The surface this nanobody covers is a patch of β-strands and adjoining loops on an alpha amylase C-terminal domain-containing protein from Blautia. It mixes aromatic, aliphatic and charged side chains with exposed backbone.

The target, possibly a single domain of that protein: MYAFLRKSDKEEILTVLNFDSIDLHNYEIQLPKHKHAVLLLDSNSKLFGGPGTNHYTFKNGSLELQIGHFSGQYFLLK

The starting nanobody: EVQLQASGGGLVQPGGSLRLSCAASGITLSTYQVSWYRQAPGKQREVVATIFNKDLITYQDSVEGRFTISRDMAKNTVYLQMNSLKPEDTAVYFCNARSGGRRLLDYWGQGTQVTVSS

All structures and binding outcomes here are predictions, with no experimental measurements behind them. Numbering runs sequentially along each chain and follows no antibody scheme. Residues belong to the binder unless marked as the target's. Each mutant is made from and compared with the template, the best design so far.

## Mutant 1

Problem: Does Q33R loosen the binder's hold on the target?

Solution: Yes, the predicted hold is reduced. In CDR1, Q33 hydrogen-bonds to the backbone of target E28 and Q30 and rests against target I29 and Q30. Arginine exchanges all this for a salt bridge to target E28. Despite new contacts elsewhere, charge seems a poor replacement for an amide that pairs with strand backbone.

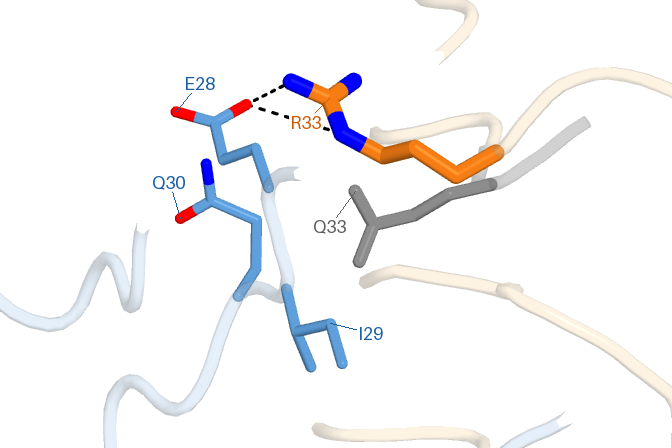
Q33R beside target E28, I29 and Q30, with the old side chain gray, the new one orange and target residues blue. Here and below, any dashes link polar atoms that lie close in one sampled model; some don't hold up in repeat predictions, and the text doesn't count them.

## Mutant 2

Problem: Is F52D tolerated without loss of affinity?

Solution: No, predicted affinity falls sharply. F52 in CDR2 lies against target Y2, A3, Y27 and I29, whereas the mutant has no reliable bound arrangement. Burying a carboxylate on this largely nonpolar patch is probably costly.

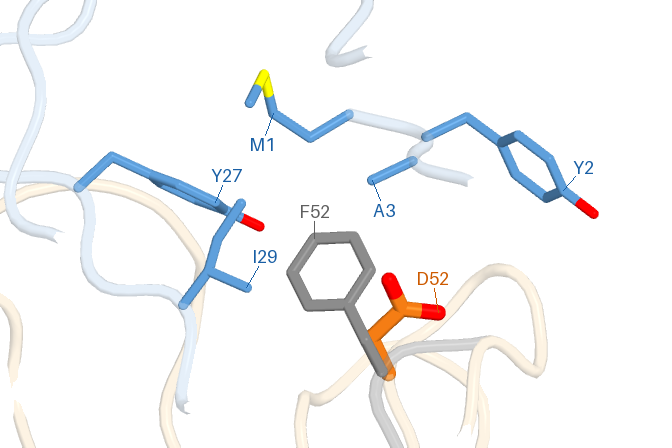
F52D laid onto the template's pose, near target Y2, A3, Y27 and I29.

## Mutant 3

Problem: Is Y59M/R102A/L104I predicted to improve on the template?

Solution: No, it is roughly equal, so the template stays. Position 59 in CDR2 remains peripheral. In CDR3, alanine preserves the contact of R102 with target I22, and isoleucine gives up only a glancing touch on target N26. T58 loses its contacts without evident cost.

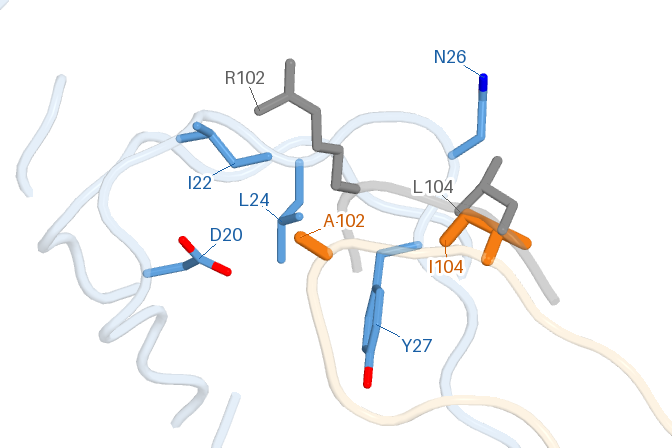
R102A and L104I near target I22 and N26.

## Mutant 4

Problem: Does F52T/G100I weaken the hold on the target?

Solution: Yes, the modelled hold is far weaker, and no convincing complex forms. Threonine removes the ring covering the nonpolar patch, while isoleucine adds bulk in CDR3 where G100 grazes target Y27. Either could be responsible.

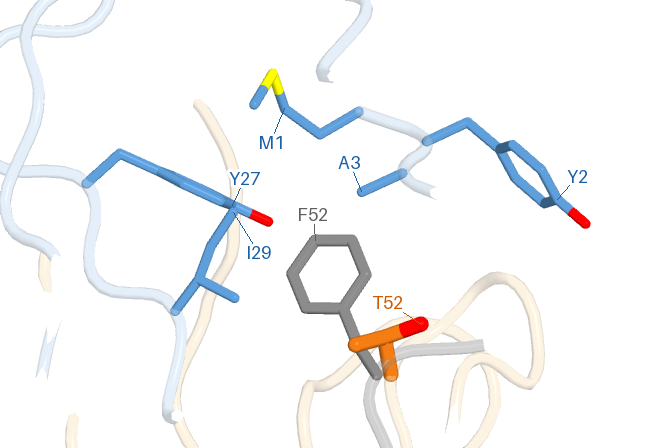
F52T overlaid on the template's pose, with target Y2, A3, Y27 and I29.

## Mutant 5

Problem: Does affinity survive Q33H/R98T/G100W?

Solution: No, the computed loss is large, and the binder cannot be placed reliably. The substitutions remove both the backbone-binding amide of Q33 and the salt bridge from R98 in CDR3 to target E28, while adding a bulky ring. Their effects cannot be separated here.

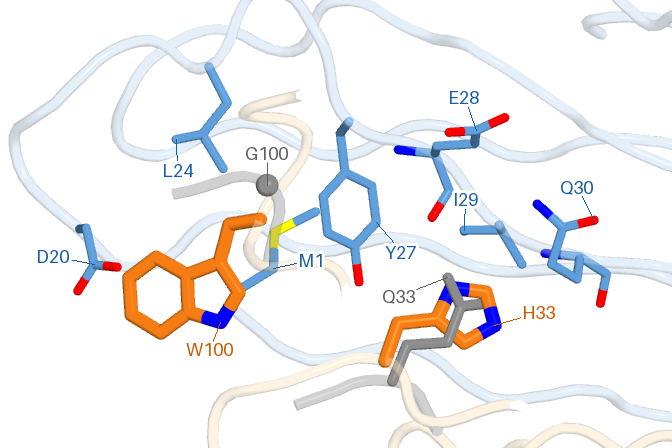
Q33H and G100W with target M1, Y27, E28 and Q30.

## Mutant 6

Problem: Should D55S/L56M/T58L be expected to outdo the template?

Solution: No, it is a long step backward in the prediction. In the template's CDR2, D55 hydrogen-bonds to target Y2, L56 meets target A3, L5 and L14, and T58 binds the backbone of target Q30. Replacing all three leaves no dependable complex and no single culprit.

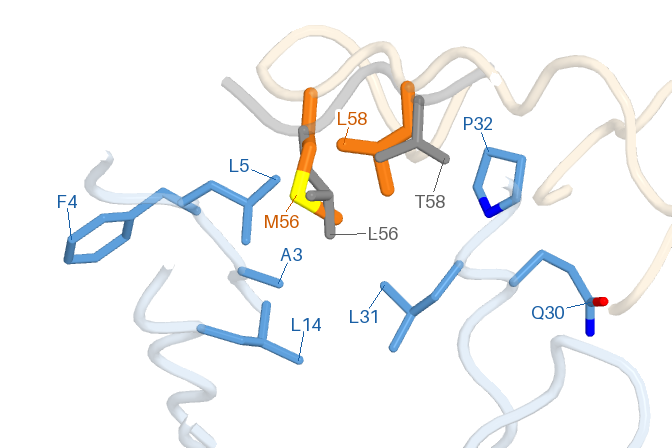
L56M and T58L near target A3, L5, L14, Q30 and P32.

## Mutant 7

Problem: Does G100W alone reduce the binder's grip?

Solution: Yes, the predicted grip is reduced. Glycine only brushes target Y27, while tryptophan presses against target M1 and Y27. The added contact does not explain the loss; perhaps the loop accommodates so large a ring poorly.

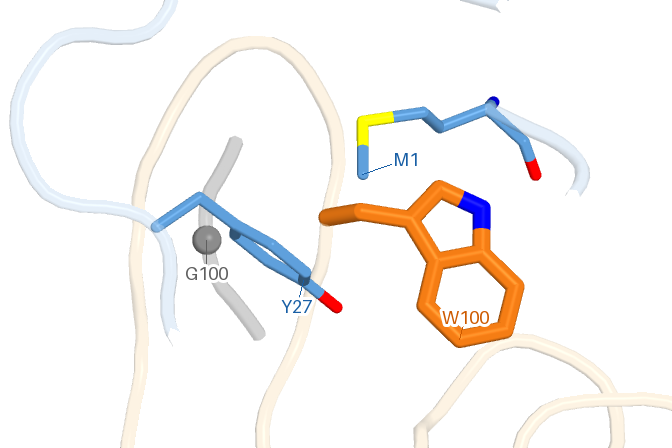
G100W beside target M1 and Y27.

## Mutant 8

Problem: Is V34T/F52I/T58V tolerated with affinity intact?

Solution: No, much predicted affinity is lost, along with any clear binding mode. V34 in CDR1 has no lasting target contact, valine lacks the hydroxyl T58 can offer target Q30, and isoleucine reshapes position 52. Keeping that position nonpolar is not enough in this combination.

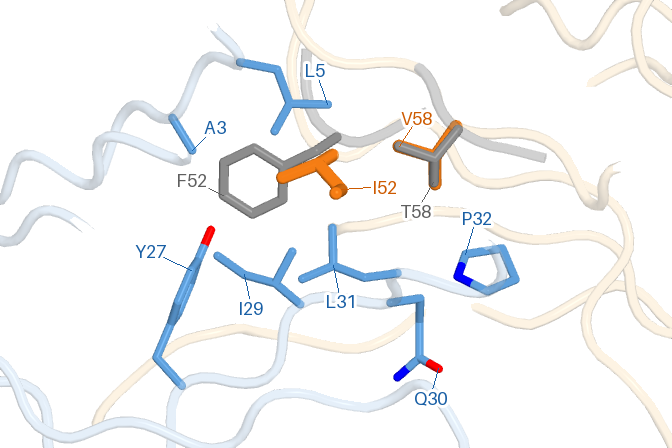
F52I and T58V with target A3, Y27, I29, Q30 and P32.

## Mutant 9

Problem: Is S99T a predicted improvement?

Solution: No, it is about level and is not kept. S99 in CDR3 scarcely reaches target Y27 and threonine makes no persistent contact, so little seems at stake.

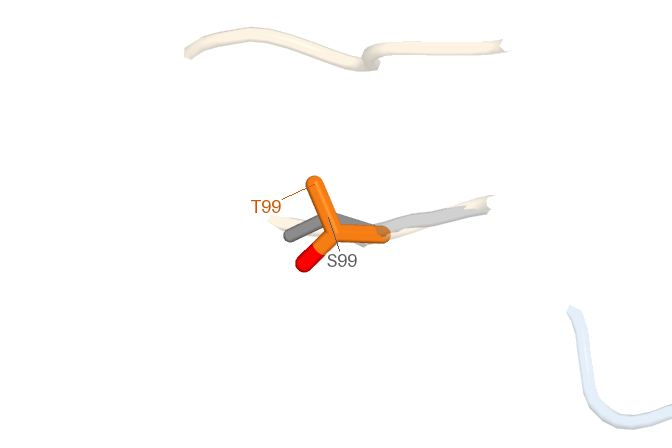
S99T, with no target residue close enough to draw.

## Mutant 10

Problem: Does T50P/N53L loosen the hold?

Solution: Yes, the computed hold is greatly reduced, with no trustworthy placement. In CDR2, T50 touches target Q30, while N53 lies against target Y2 and hydrogen-bonds to the backbone of target A3. Leucine's side chain cannot make that bond, and proline may distort the binder's strand.

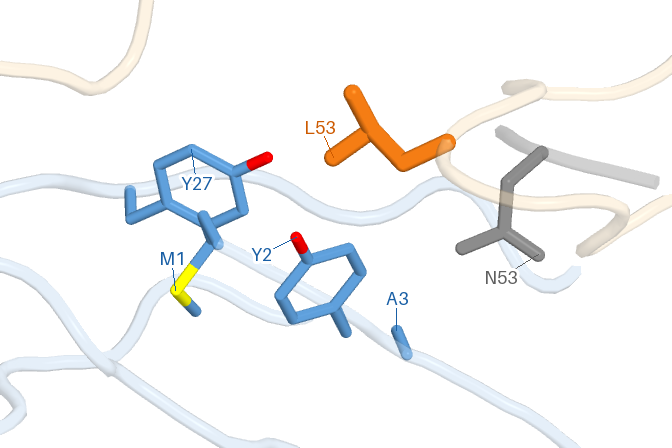
N53L near target M1, Y2 and A3.

## Mutant 11

Problem: Can the binder take L104Y without losing affinity?

Solution: Yes, and predicted affinity even improves. Leucine at this CDR3 position skims target N26, and tyrosine skims target E28, so the contacts offer no clear explanation. L104Y enters the template.

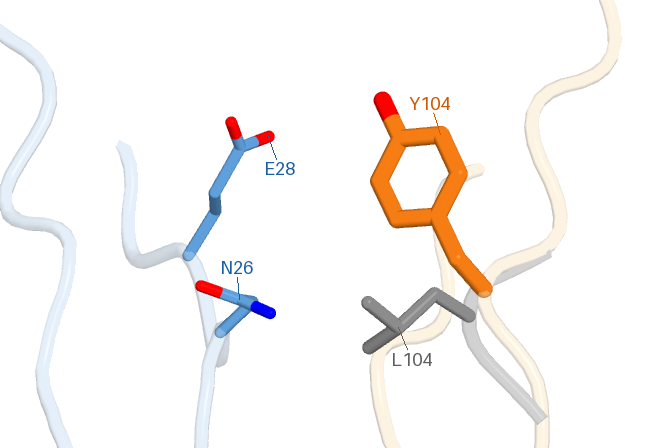
L104Y beside target N26 and E28.

## Mutant 12

Problem: Is G100D/R102Y predicted to surpass the template?

Solution: No, it falls far behind. In this template, R102 forms a salt bridge with target D20 and leans on target I22. Tyrosine loses the bridge and hardly reaches the surface, while D100 settles against target Y27. Both substitutions make CDR3 more negative, which may suit this acidic neighbourhood poorly.

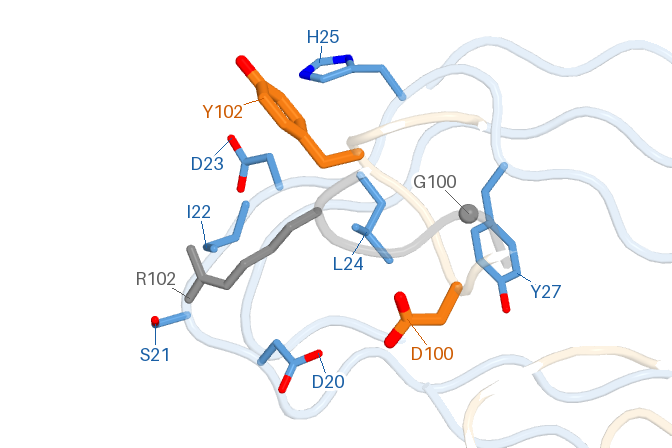
R102Y and G100D with target D20, I22, L24 and Y27.

## Mutant 13

Problem: Does S35N/Y59F/R98H weaken the binder's grip?

Solution: Yes, the modelled grip weakens. Histidine still touches target E28 but loses the salt bridge of R98, a plausible cause. N35 in CDR1 gains contact with target Q30, and F59 remains marginal.

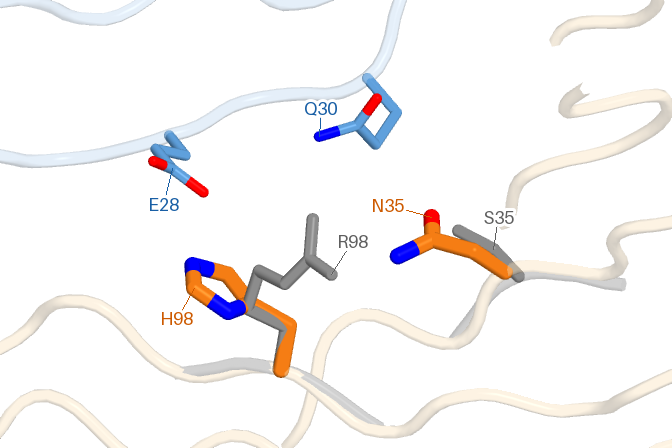
R98H and S35N beside target E28 and Q30.

## Mutant 14

Problem: Is F52L/L56S/G100M tolerated without loss of affinity?

Solution: Yes, and predicted affinity improves greatly. L52 keeps target A3 but trades the ring's other partners for target L5. S56 leaves target A3 and L14 for target F4 and L5, hydrogen-bonding to the latter's backbone. M100 lies against target M1 and pairs with it backbone to backbone.

T50 and N53 also gain bonds to target backbone, although D55 lets go of target Y2. Better backbone pairing may explain the gain, but no substitution is tested alone. All three join the template.

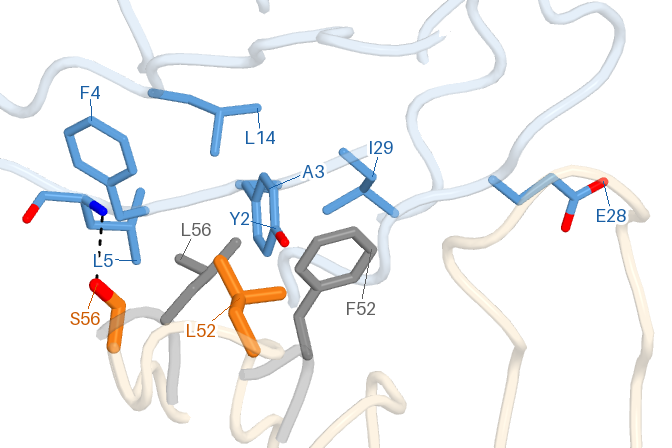
F52L and L56S among target Y2, A3, F4, L5 and L14.

## Mutant 15

Problem: Is N53D/T58R expected to be an advance?

Solution: No, it is a large predicted setback, without a credible complex. In the template, N53 bonds to the backbone of target M1 and A3, and T58 nestles among target L5, L31 and P32. Aspartate lacks the amide's hydrogen-bond donor, and arginine brings bulk and charge to a nonpolar site; either may be harmful.

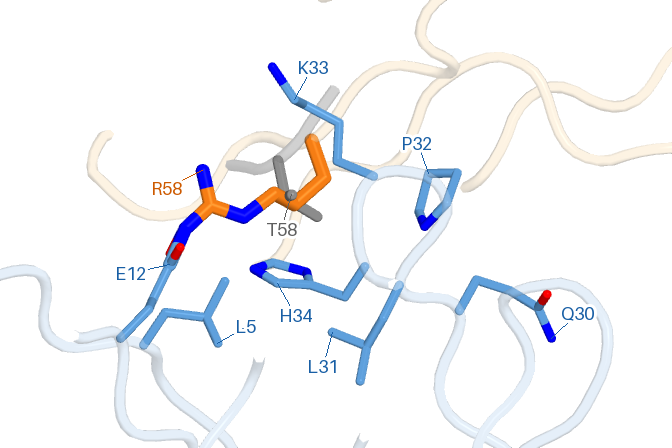
T58R near target L5, L31, P32 and K33.

## Mutant 16

Problem: Does R103K reduce the hold on the target?

Solution: No, the predicted hold is essentially unaffected. Both residues make a backbone hydrogen bond from CDR3 to target Y27, and both are positive, which probably makes them interchangeable. The template keeps R103.

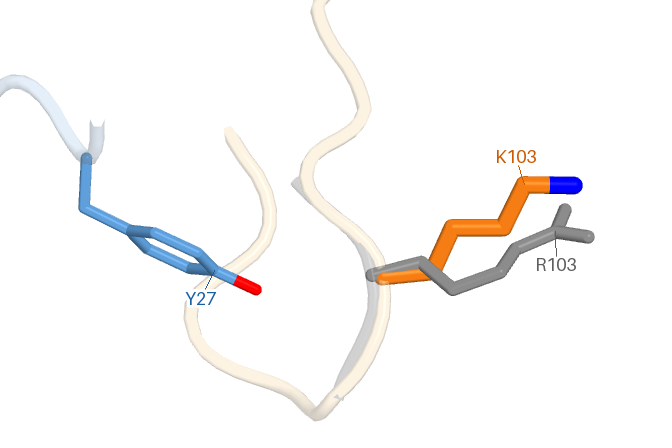
R103K beside target Y27.

## Mutant 17

Problem: Is affinity preserved with G101A/R103Y/Y104G?

Solution: No, computed affinity drops. All three CDR3 positions lose their backbone hydrogen bonds to target Y27, and G104 lacks the ring that covers target Y27 and E28. S99 gains a bond to target Y27, suggesting a loop that rearranges without fully compensating.

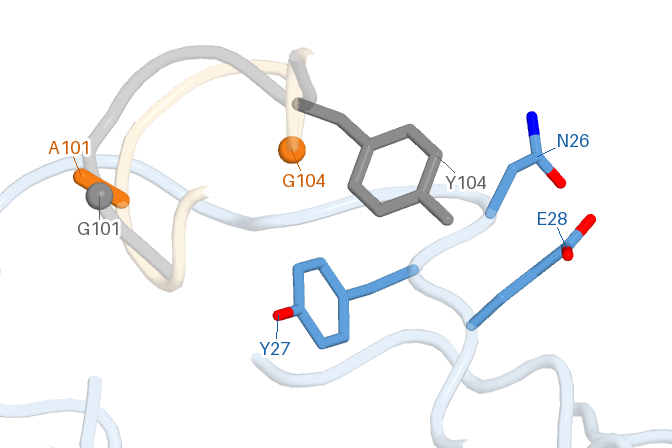
Y104G and G101A with target N26, Y27 and E28.

## Mutant 18

Problem: Is Y104N/D106N predicted to improve on the template?

Solution: Yes, it is an improvement. N104 gives up contact with target E28 but keeps both the backbone bond and the packing with target Y27, adding a hydrogen bond to the backbone of target N26. Position 106 in CDR3 has no stable contact either way, though removing its charge might help near an acidic surface. Neither earns the credit alone, and both are kept.

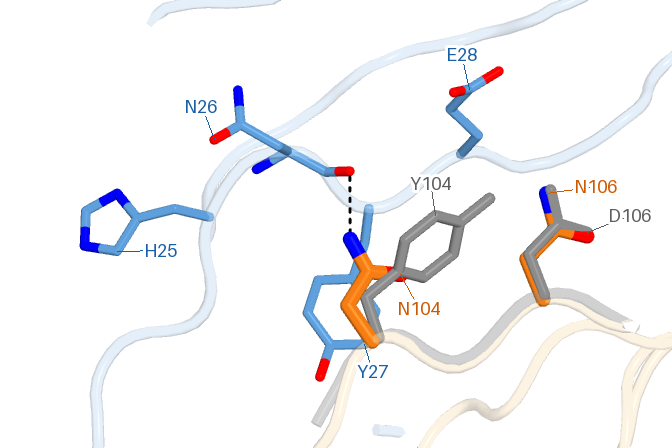
Y104N and D106N near target N26, Y27 and E28.

## What the target wants

The best design carries F52L/L56S/G100M/L104N/D106N relative to the start and is predicted to bind far better, with a confidently modelled interface.

Its sequence: EVQLQASGGGLVQPGGSLRLSCAASGITLSTYQVSWYRQAPGKQREVVATILNKDSITYQDSVEGRFTISRDMAKNTVYLQMNSLKPEDTAVYFCNARSMGRRNLNYWGQGTQVTVSS

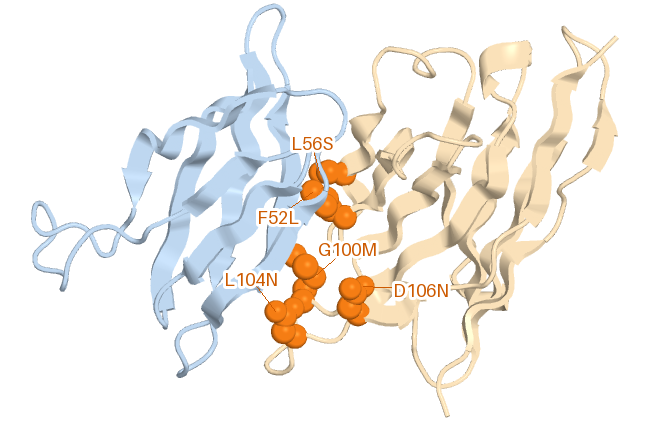
The whole final complex, with the target pale blue, the binder pale orange and side chains that differ from the start as orange spheres.

The predictions favor a binder that satisfies the target's exposed backbone with neutral polar residues. Q33 and T50 bind around target E28 and Q30, N53 and S56 along target M1 to L5, and N104 at target N26. Between these stretches, they favor a nonpolar side chain at 52, with leucine doing best in company with S56 and M100, and a compact threonine at 58 against target L5, L31 and P32.

Around the rim, the favored design pairs opposite charges: R98 with target E28, R102 with target D20, and framework D61 and E64 with target K33. Its CDR3 backbone gathers around target Y27, while positions 99 and 103 accept conservative changes.

The predictions argue against arginine at 33, aspartate at 52 and tryptophan at 100. Less certainly, because the substitutions come in groups, they disfavor charge at 53 and 58, losing the CDR3 salt bridges, and disturbing that loop's backbone bonds. An extra contact alone does not ensure better predicted binding.